# Fitting a nanobody to a DUF930 protein

How can a binder suit a surface that mixes opposite charges with nonpolar side chains? This site on a DUF930 domain-containing protein from *Ancylobacter* is rich in arginine, but it also presents aspartate, glutamate, leucine and methionine. Covering such a surface displaces water from charged groups, a cost that new interactions must repay.

The target sequence is: MIRATRMLSEQALDSPRSRGLRRSLATLAGDERMAQLCDLEAMEQVQAWNASFQPDRLVDYALSDTRMEGDTLVAHGGAFRSRRQWYEISFRCELDPSQRKVIGFAFHVGEAIPRDEWAIDNLAASR

The starting binder, a 113-residue nanobody, is: QVQLQESGGGLVQPGGSLRLSCAASGTIFGIYSMGWYRQAPGKERELVASINYAGNAEYAESVEGRFTISRDNVKNTLYLQMNSLKPEDTAMYYCRDESSGSWGQGTQVTVSS

Folding the sequences together gives this model.
Amino acid sequence: MIRATRMLSEQALDSPRSRGLRRSLATLAGDERMAQLCDLEAMEQVQAWNASFQPDRLVDYALSDTRMEGDTLVAHGGAFRSRRQWYEISFRCELDPSQRKVIGFAFHVGEAIPRDEWAIDNLAASR
Amino acid sequence: QVQLQESGGGLVQPGGSLRLSCAASGTIFGIYSMGWYRQAPGKERELVASINYAGNAEYAESVEGRFTISRDNVKNTLYLQMNSLKPEDTAMYYCRDESSGSWGQGTQVTVSS
């Protein structure tokens, strides 16, 4: 796994363009807020790692369920969409005790997922 | 639950332009993109354009350079400007909020010579 040295989701949320997103996240509670914060961090980290990716959707449970390990959300079988193609991703996302910000992150980008597997994995509504 | 309503479709000659609108109730952007999809008769629904929370846009190759996706944060409205329309662009066009998975009802675009 690649270990992030700087958390990117907090910076993304501080942008004036993210006002609606901050309001949306503030209305979520528990697991939904945590999952969305981690998915945002994952997409930002993937793009920062390799600029050829432009992630625009992520399903953290696409290939297998996520797990909580204390304040860490673990996605062993996630998928993200970039440039109309789905790719495998796994990540570990550490949250602060208030579950309001990501404080640690590690990830691995896997293979492109063949299109004939997208419906099985609940990826893309292009069908 | 987000509700989406498309408008702006119609009949246009090849080379013409249309602007689609998608009015959204509720939160228009979560952490994921919003997008325009289209479905021609007998074909699968395909992503045409998407725009994320930061304003970064992505396009299908078949429409790049001709279509422009944009968002008005004050009106909670997503737009698709379609220029240089071709008969191959004929389809039902759908707005989607990827965060909620919600779809609009669709608006028909017909490009005929």
């Amino acid at each position: 796994m690649i270990r992030a040295t700087r958390m990117l989701s907090e910076q993304a949320l501080d942008s004036p363009r993210s006002r609606g997103l901050r309001r949306s996240l503030a209305t979520l509670a528990g697991d939904e807020r945590m999952a969305q914060l981690c998915d945002l961090e994952a997409m930002e980290q993937v793009q920062a790692w390799n600029a050829s990716f432009q992630p625009d959707r992520l399903v953290d449970y696409a290939l297998s369920d996520t797990r909580m390990e204390g304040d860490t959300l673990v996605a062993h079988g996630g998928a993200f969409r970039s440039r109309r193609q789905w790719y495998e991703i796994s990540f570990r996302c550490e949250l602060d005790p208030s579950q309001r910000k990501v404080i640690g992150f590690a990830f691995h980008v896997g293979e492109a997922i063949p299109r004939d597997e997208w419906a099985i994995d609940n990826l893309a509504a292009s069908r | 639950q987000v509700q989406l309503q498309e408008s702006g479709g119609g009949l246009v000659q090849p080379g013409g332009s249309l602007r689609l609108s998608c009015a959204a109730s509720g939160t228009i952007f979560g952490i994921y993109s919003m997008g325009w999809y289209r479905q021609a008769p007998g074909k699968e629904r395909e992503l045409v354009a998407s725009i994320n929370y930061a304003g970064n846009a992505e396009y299908a190759e078949s429409v790049e350079g001709r279509f422009t996706i944009s968002r008005d944060n004050v009106k909670n409205t997503l737009y698709l400007q379609m220029n240089s329309l071709k008969p191959e662009d004929t389809a039902m066009y759908y707005c989607r909020d990827e965060s909620s998975g919600s779809w609009g009802q669709g608006t028909q675009v017909t490009v005929s010579s």

All structures and effects here are computed, not measured by experiment. Residues are numbered sequentially along each chain, rather than by an antibody convention. Every mutation is made in the binder and compared with the baseline, the best design so far.

## 1. Ala54Met

What is the verdict on Ala54Met? Neutral: predicted binding is about the same, and the baseline stays.

In the binder's CDR2 loop, Ala54 hydrogen-bonds to target Arg17 through its backbone. Methionine keeps that bond, but its longer side chain adds no contact of its own. Elsewhere, some packing is gained and some is lost.

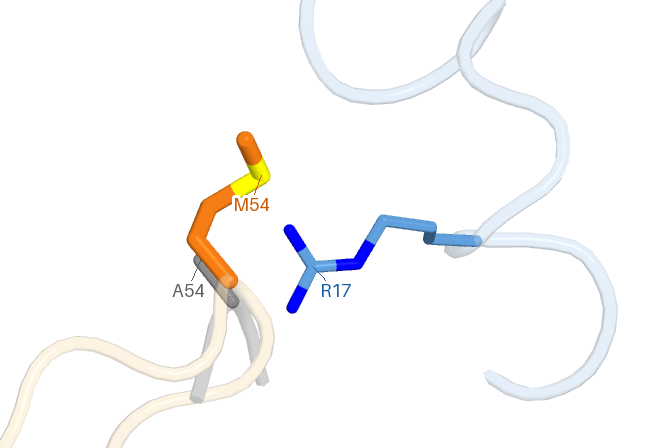
Ala54Met beside target Arg17, with the old side chain in gray, the new one in orange and the target in blue. These views use one predicted model apiece and draw its polar contacts as dashes; a bond that most other predictions lack is treated as absent in the text.

## 2. Tyr32Asp

Should Tyr32Asp be considered a gain-of-binding mutant? No, it is predicted to lose binding and is set aside.

Tyr32 in CDR1 lies against target Asp39, Met43, Arg57 and Leu58, and hydrogen-bonds to Asp39 and the Leu58 backbone. The mutant cannot be placed reliably on the target. Aspartate probably costs the ring's broad packing surface while bringing a negative charge toward Asp39.

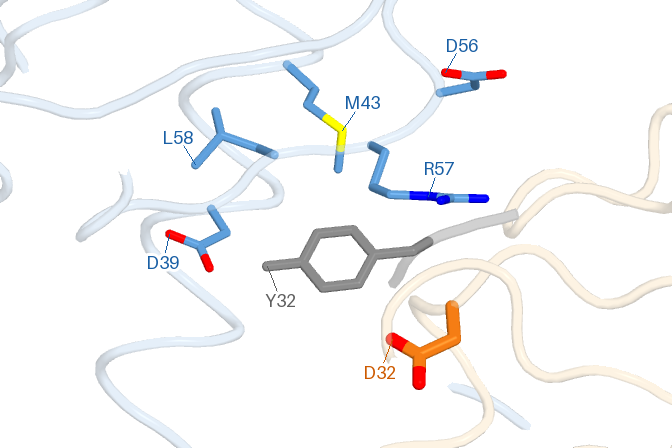
Tyr32Asp with target Asp39, Met43, Asp56, Arg57 and Leu58.

## 3. Glu98Asp

Does Glu98Asp make the binder less effective? No, it is modelled as about equally effective, so the baseline keeps glutamate.

Glu98 in CDR3 forms salt bridges with target Arg57 and Arg81. Aspartate, shorter by a methylene group, still pairs with Arg81 and rests against Arg57, though it loses the salt bridge there. Keeping the negative charge appears sufficient in this setting.

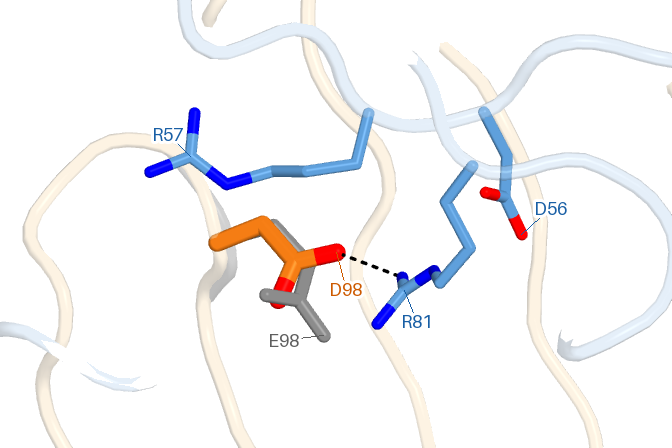
Glu98Asp with target Asp56, Arg57 and Arg81.

## 4. Ser33Asp

Does Ser33Asp weaken the interaction? Yes, the computed interaction weakens, and the mutation is dropped.

Ser33 in CDR1 sits against target Asp56, and their backbones are hydrogen-bonded. The mutant has no dependable binding geometry. A likely reason is that a larger, negatively charged side chain both crowds and repels the target's aspartate.

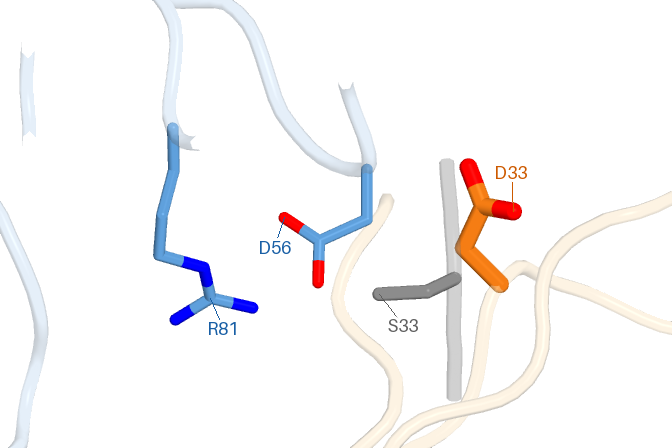
Ser33Asp laid onto the baseline's pose, with target Asp56 and Arg81.

## 5. Tyr32Lys

Does Tyr32Lys damage binding? It does; predicted binding suffers, and tyrosine stays.

Lysine might seem a natural partner for target Asp39, yet no convincing complex emerges. With both charges faring poorly at this CDR1 position, the likelier problem is the missing ring, whose flat surface meets target Met43, Arg57 and Leu58 in a way that a thin, flexible chain cannot easily copy.

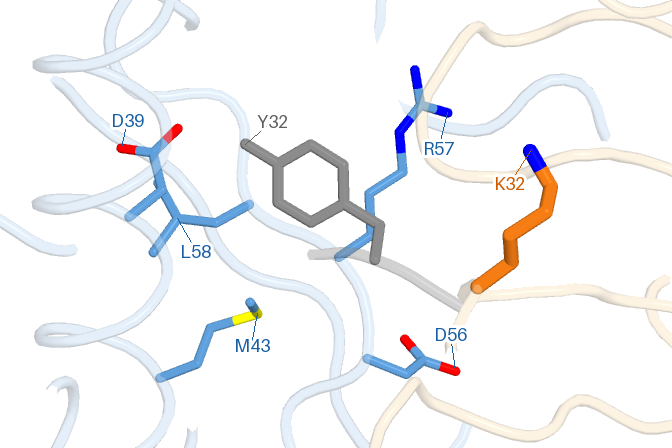
Tyr32Lys laid onto the baseline's pose, with target Asp39, Met43, Asp56, Arg57 and Leu58.

## 6. Glu98Lys

What is the verdict on Glu98Lys? Unfavourable, with weaker binding expected, so the baseline is unchanged.

The mutation reverses the charge of the CDR3 residue that pairs with target Arg57 and Arg81. The mutant's placement is uncertain, but exchanging attraction for repulsion would explain why lysine fares worse where aspartate is tolerated.

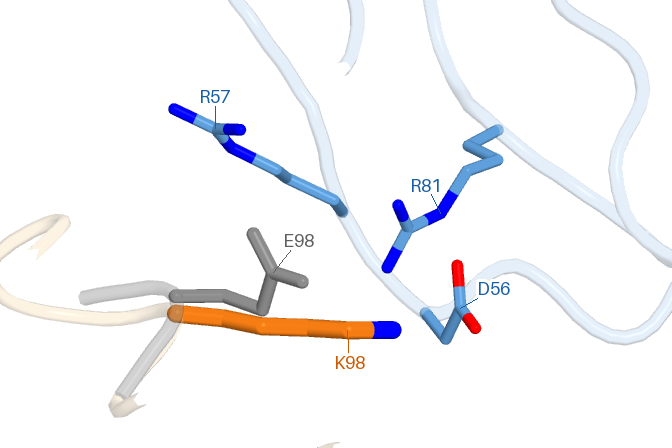
Glu98Lys laid onto the baseline's pose, with target Asp56, Arg57 and Arg81.

## 7. Glu58Asp

Should Glu58Asp be considered a gain-of-binding mutant? Yes, it is predicted to gain binding and becomes the baseline.

Glu58 in CDR2 touches target Arg83 and hydrogen-bonds to its backbone, but also lies near the like charge of target Asp56. Aspartate gives up that hydrogen bond, avoids the close approach to Asp56 and forms salt bridges with target Arg83 and Arg84. The shorter chain seems to put the same charge in better company. Nearby, binder Tyr59 takes over from Leu47 in making a backbone hydrogen bond to Arg84.

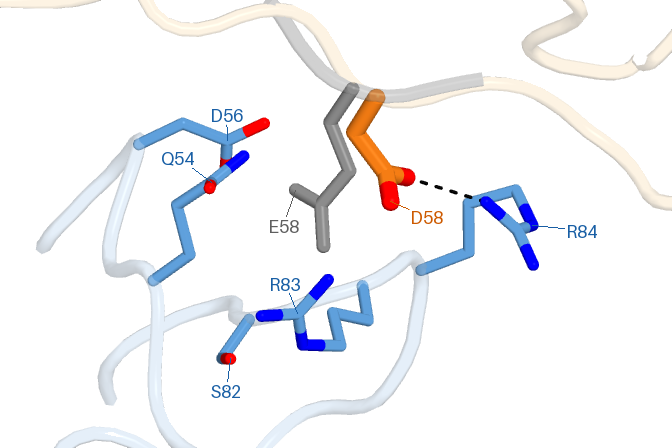
Glu58Asp with target Gln54, Asp56, Ser82, Arg83 and Arg84.

## 8. Thr27Gln

Does Thr27Gln render the binder less effective? No, computed binding is much the same, and the mutation is not carried forward.

In this baseline, Thr27 of CDR1 has no consistent contact with the target. Glutamine reaches farther but only grazes target Gly20 and Arg23, which suggests a position at the rim that contributes little.

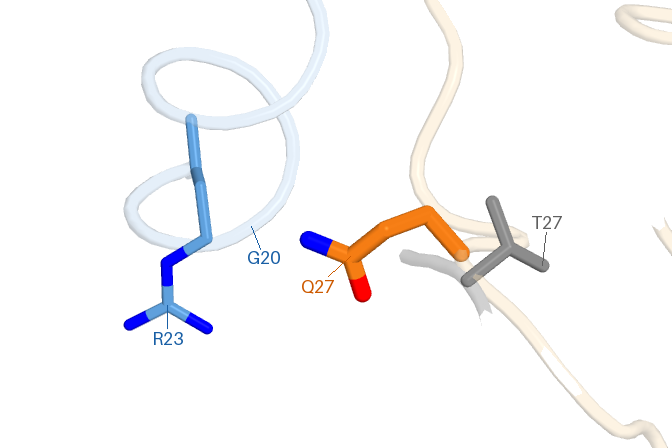
Thr27Gln with target Gly20 and Arg23.

## 9. Glu98Asp

Does Glu98Asp weaken the interaction now that the binder carries Asp58? No, the predicted interaction tightens, and this mutant becomes the baseline.

Here CDR3's Glu98 pairs only with target Arg81. Aspartate keeps that salt bridge and adds packing and a salt bridge with target Arg57. Binder Phe29 also gains a backbone hydrogen bond to target Ser24, while binder Asp58 loses its bridge to target Arg83. The same mutation is neutral in mutant 3, so the preferred length of the acid apparently depends on how the rest of the interface sits.

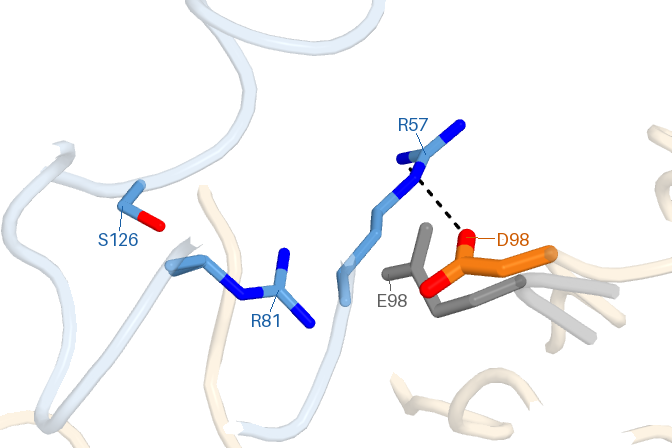
Glu98Asp with target Arg57, Arg81 and Ser126.

## 10. Phe29Ser

Does Phe29Ser damage binding? It does; modelled binding suffers greatly, and phenylalanine is retained.

Phe29 in CDR1 meets target Ser24 through a backbone hydrogen bond. Serine touches target Gly20 instead, and binder Ile31 loses its packing against target Asp39. These modest changes hardly explain so large a loss. One possibility is that the phenyl ring supports the shape of CDR1 from within.

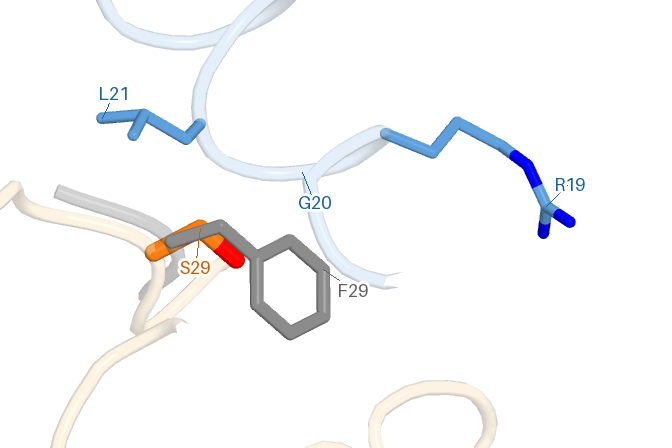
Phe29Ser with target Arg19, Gly20 and Leu21.

## 11. Tyr32Thr

What is the verdict on Tyr32Thr? Unfavourable: predicted binding is weaker, and the baseline stands.

Threonine still touches target Asp39, Met43 and Leu58, and hydrogen-bonds to the Leu58 backbone, but lacks tyrosine's hydrogen bond to Asp39 and its contact with target Arg57. The binder shifts, gaining other CDR1 contacts while losing the backbone bonds from Phe29 to target Ser24 and from Ser33 to target Asp56. A hydroxyl on a short side chain seems a poor substitute for one at the tip of a ring.

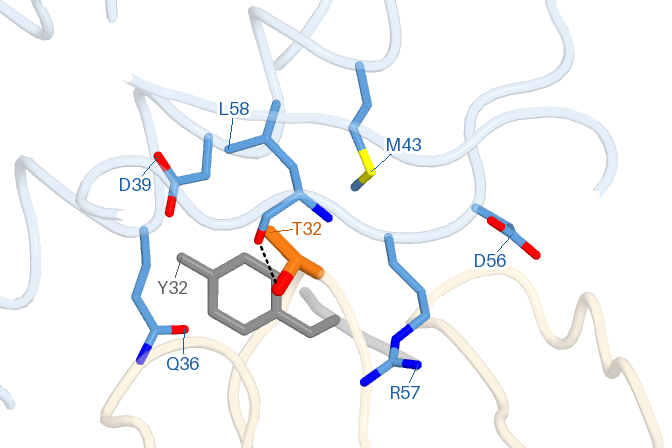
Tyr32Thr with target Gln36, Asp39, Met43, Asp56, Arg57 and Leu58.

## 12. Tyr59Glu

Should Tyr59Glu be considered a gain-of-binding mutant? No, the computed effect is neutral, so tyrosine remains.

Either residue at this CDR2 position hydrogen-bonds to target Arg84 through its backbone, which may be why the side chain matters little. The added acid forms no salt bridge with that arginine. Binder Glu44, in the framework, loses its bridge to target Arg127 without evident cost.

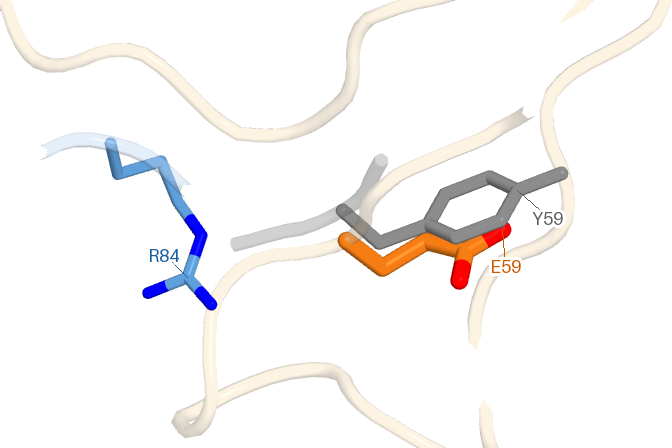
Tyr59Glu with target Arg84.

## 13. Ser33Ala

Does Ser33Ala make the binder less effective? No, it is predicted to be more effective, and alanine joins the baseline.

This CDR1 position keeps its packing and its backbone-to-backbone bond with target Asp56. Serine's additional hydrogen bonds, to the Asp56 backbone and target Arg81, disappear, as does the bridge from binder Glu44 to target Arg127. The contacts alone do not explain the gain. Perhaps the hydroxyl's bonds fail to repay the cost of removing it from water, a cost that would be greater still for aspartate.

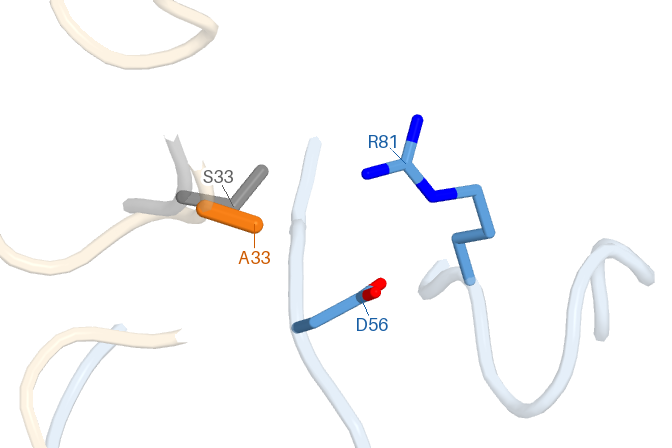
Ser33Ala with target Asp56 and Arg81.

## 14. Tyr32Ala

Does Tyr32Ala weaken the interaction? Yes, the modelled interaction is far weaker, and the mutant is discarded.

Alanine keeps none of tyrosine's contacts with target Asp39, Met43, Arg57 and Leu58. The binder moves, and although its Ile28 and Ile31 find new contacts, Ala33 parts from target Asp56 and Leu47 from target Arg84. As with threonine, the shift suggests that Tyr32 helps seat the whole binder.

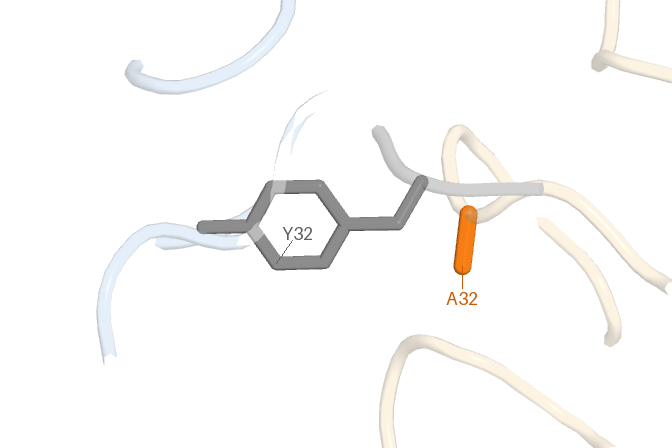
Tyr32Ala with the baseline binder laid onto the mutant's pose and no target residue near enough to draw.

## 15. Tyr32Pro

Does Tyr32Pro damage binding? It does; binding is expected to suffer severely, and the baseline again keeps tyrosine.

The mutant yields no trustworthy arrangement with the target. Proline lacks the aromatic surface and hydroxyl that tyrosine presents around target Asp39. It also has no backbone NH and restricts the chain, which could distort CDR1 just beside Ala33's bond to target Asp56.

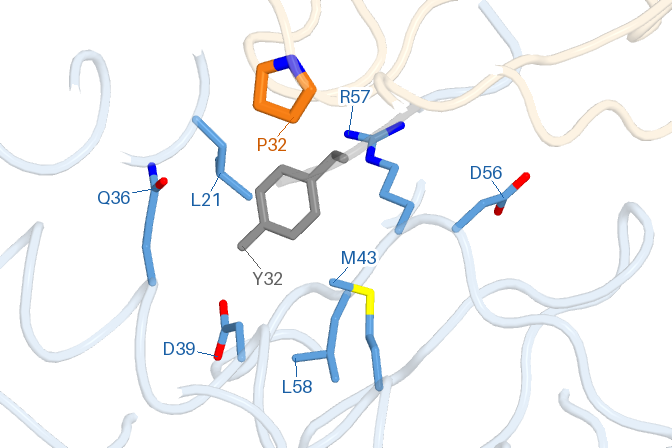
Tyr32Pro with target Leu21, Gln36, Asp39, Met43, Asp56, Arg57 and Leu58.

## 16. Ala54Lys

What is the verdict on Ala54Lys? Favourable: predicted binding improves, and the mutation is kept.

In this baseline, Ala54 of CDR2 makes no lasting contact. Lysine reaches a target helix, forming a salt bridge with target Glu44 and a hydrogen bond with Gln47. Binder Ile31, Tyr53 and Arg96 also gain contacts with target Leu25, Ser18 and Arg127, respectively. Methionine's neutral result, though on an earlier baseline, suggests that the charged tip matters beyond length alone.

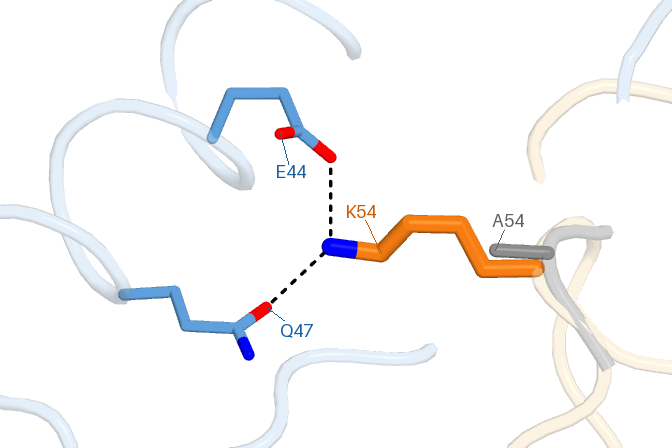
Ala54Lys with target Glu44 and Gln47.

## What this target wants from a binder

The best design combines Ser33Ala, Ala54Lys, Glu58Asp and Glu98Asp. It is predicted to bind far better than the starting nanobody, and its interface is modelled with confidence.

Its sequence is: QVQLQESGGGLVQPGGSLRLSCAASGTIFGIYAMGWYRQAPGKERELVASINYKGNADYAESVEGRFTISRDNVKNTLYLQMNSLKPEDTAMYYCRDDSSGSWGQGTQVTVSS

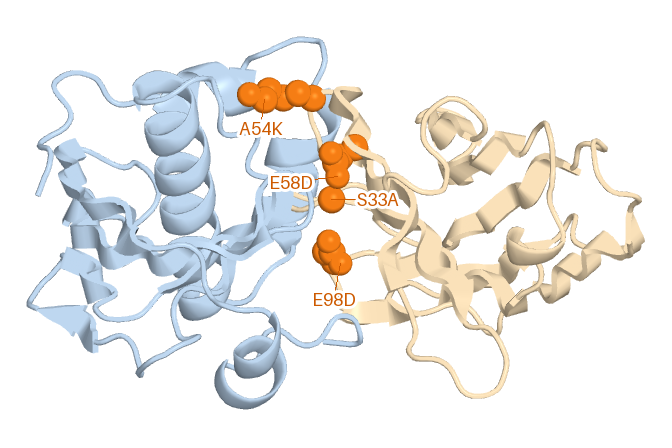
The final complex, with the target in pale blue, the binder in pale orange and the side chains that differ from the start as orange spheres.

The predictions favor an interface anchored by binder Tyr32, which packs across target Asp39, Met43, Arg57 and Leu58 and hydrogen-bonds to Asp39. Beside it, they favor a small, nonpolar alanine at 33, its backbone paired with target Asp56, and they favor keeping Phe29, possibly for loop shape. Binder Ile31 and Tyr53 cover target Leu21 and Leu40, and framework residues Tyr37, Glu44, Leu47 and Trp103 extend the interface, although no mutant tests these positions.

Around this core, the preferred charge is set locally: aspartate at 58 for target Arg83 and Arg84, aspartate at 98 for target Arg57 and Arg81, and lysine at 54 for target Glu44 and Gln47. Reach and context count too, since Asp98 helps only once Asp58 is present.

The predictions argue against trading Tyr32 for a small or charged residue or proline, shrinking Phe29 to serine, placing an acid at 33 or placing a positive charge at 98. They show no benefit from new side chains that merely graze the target or leave a backbone contact as it was.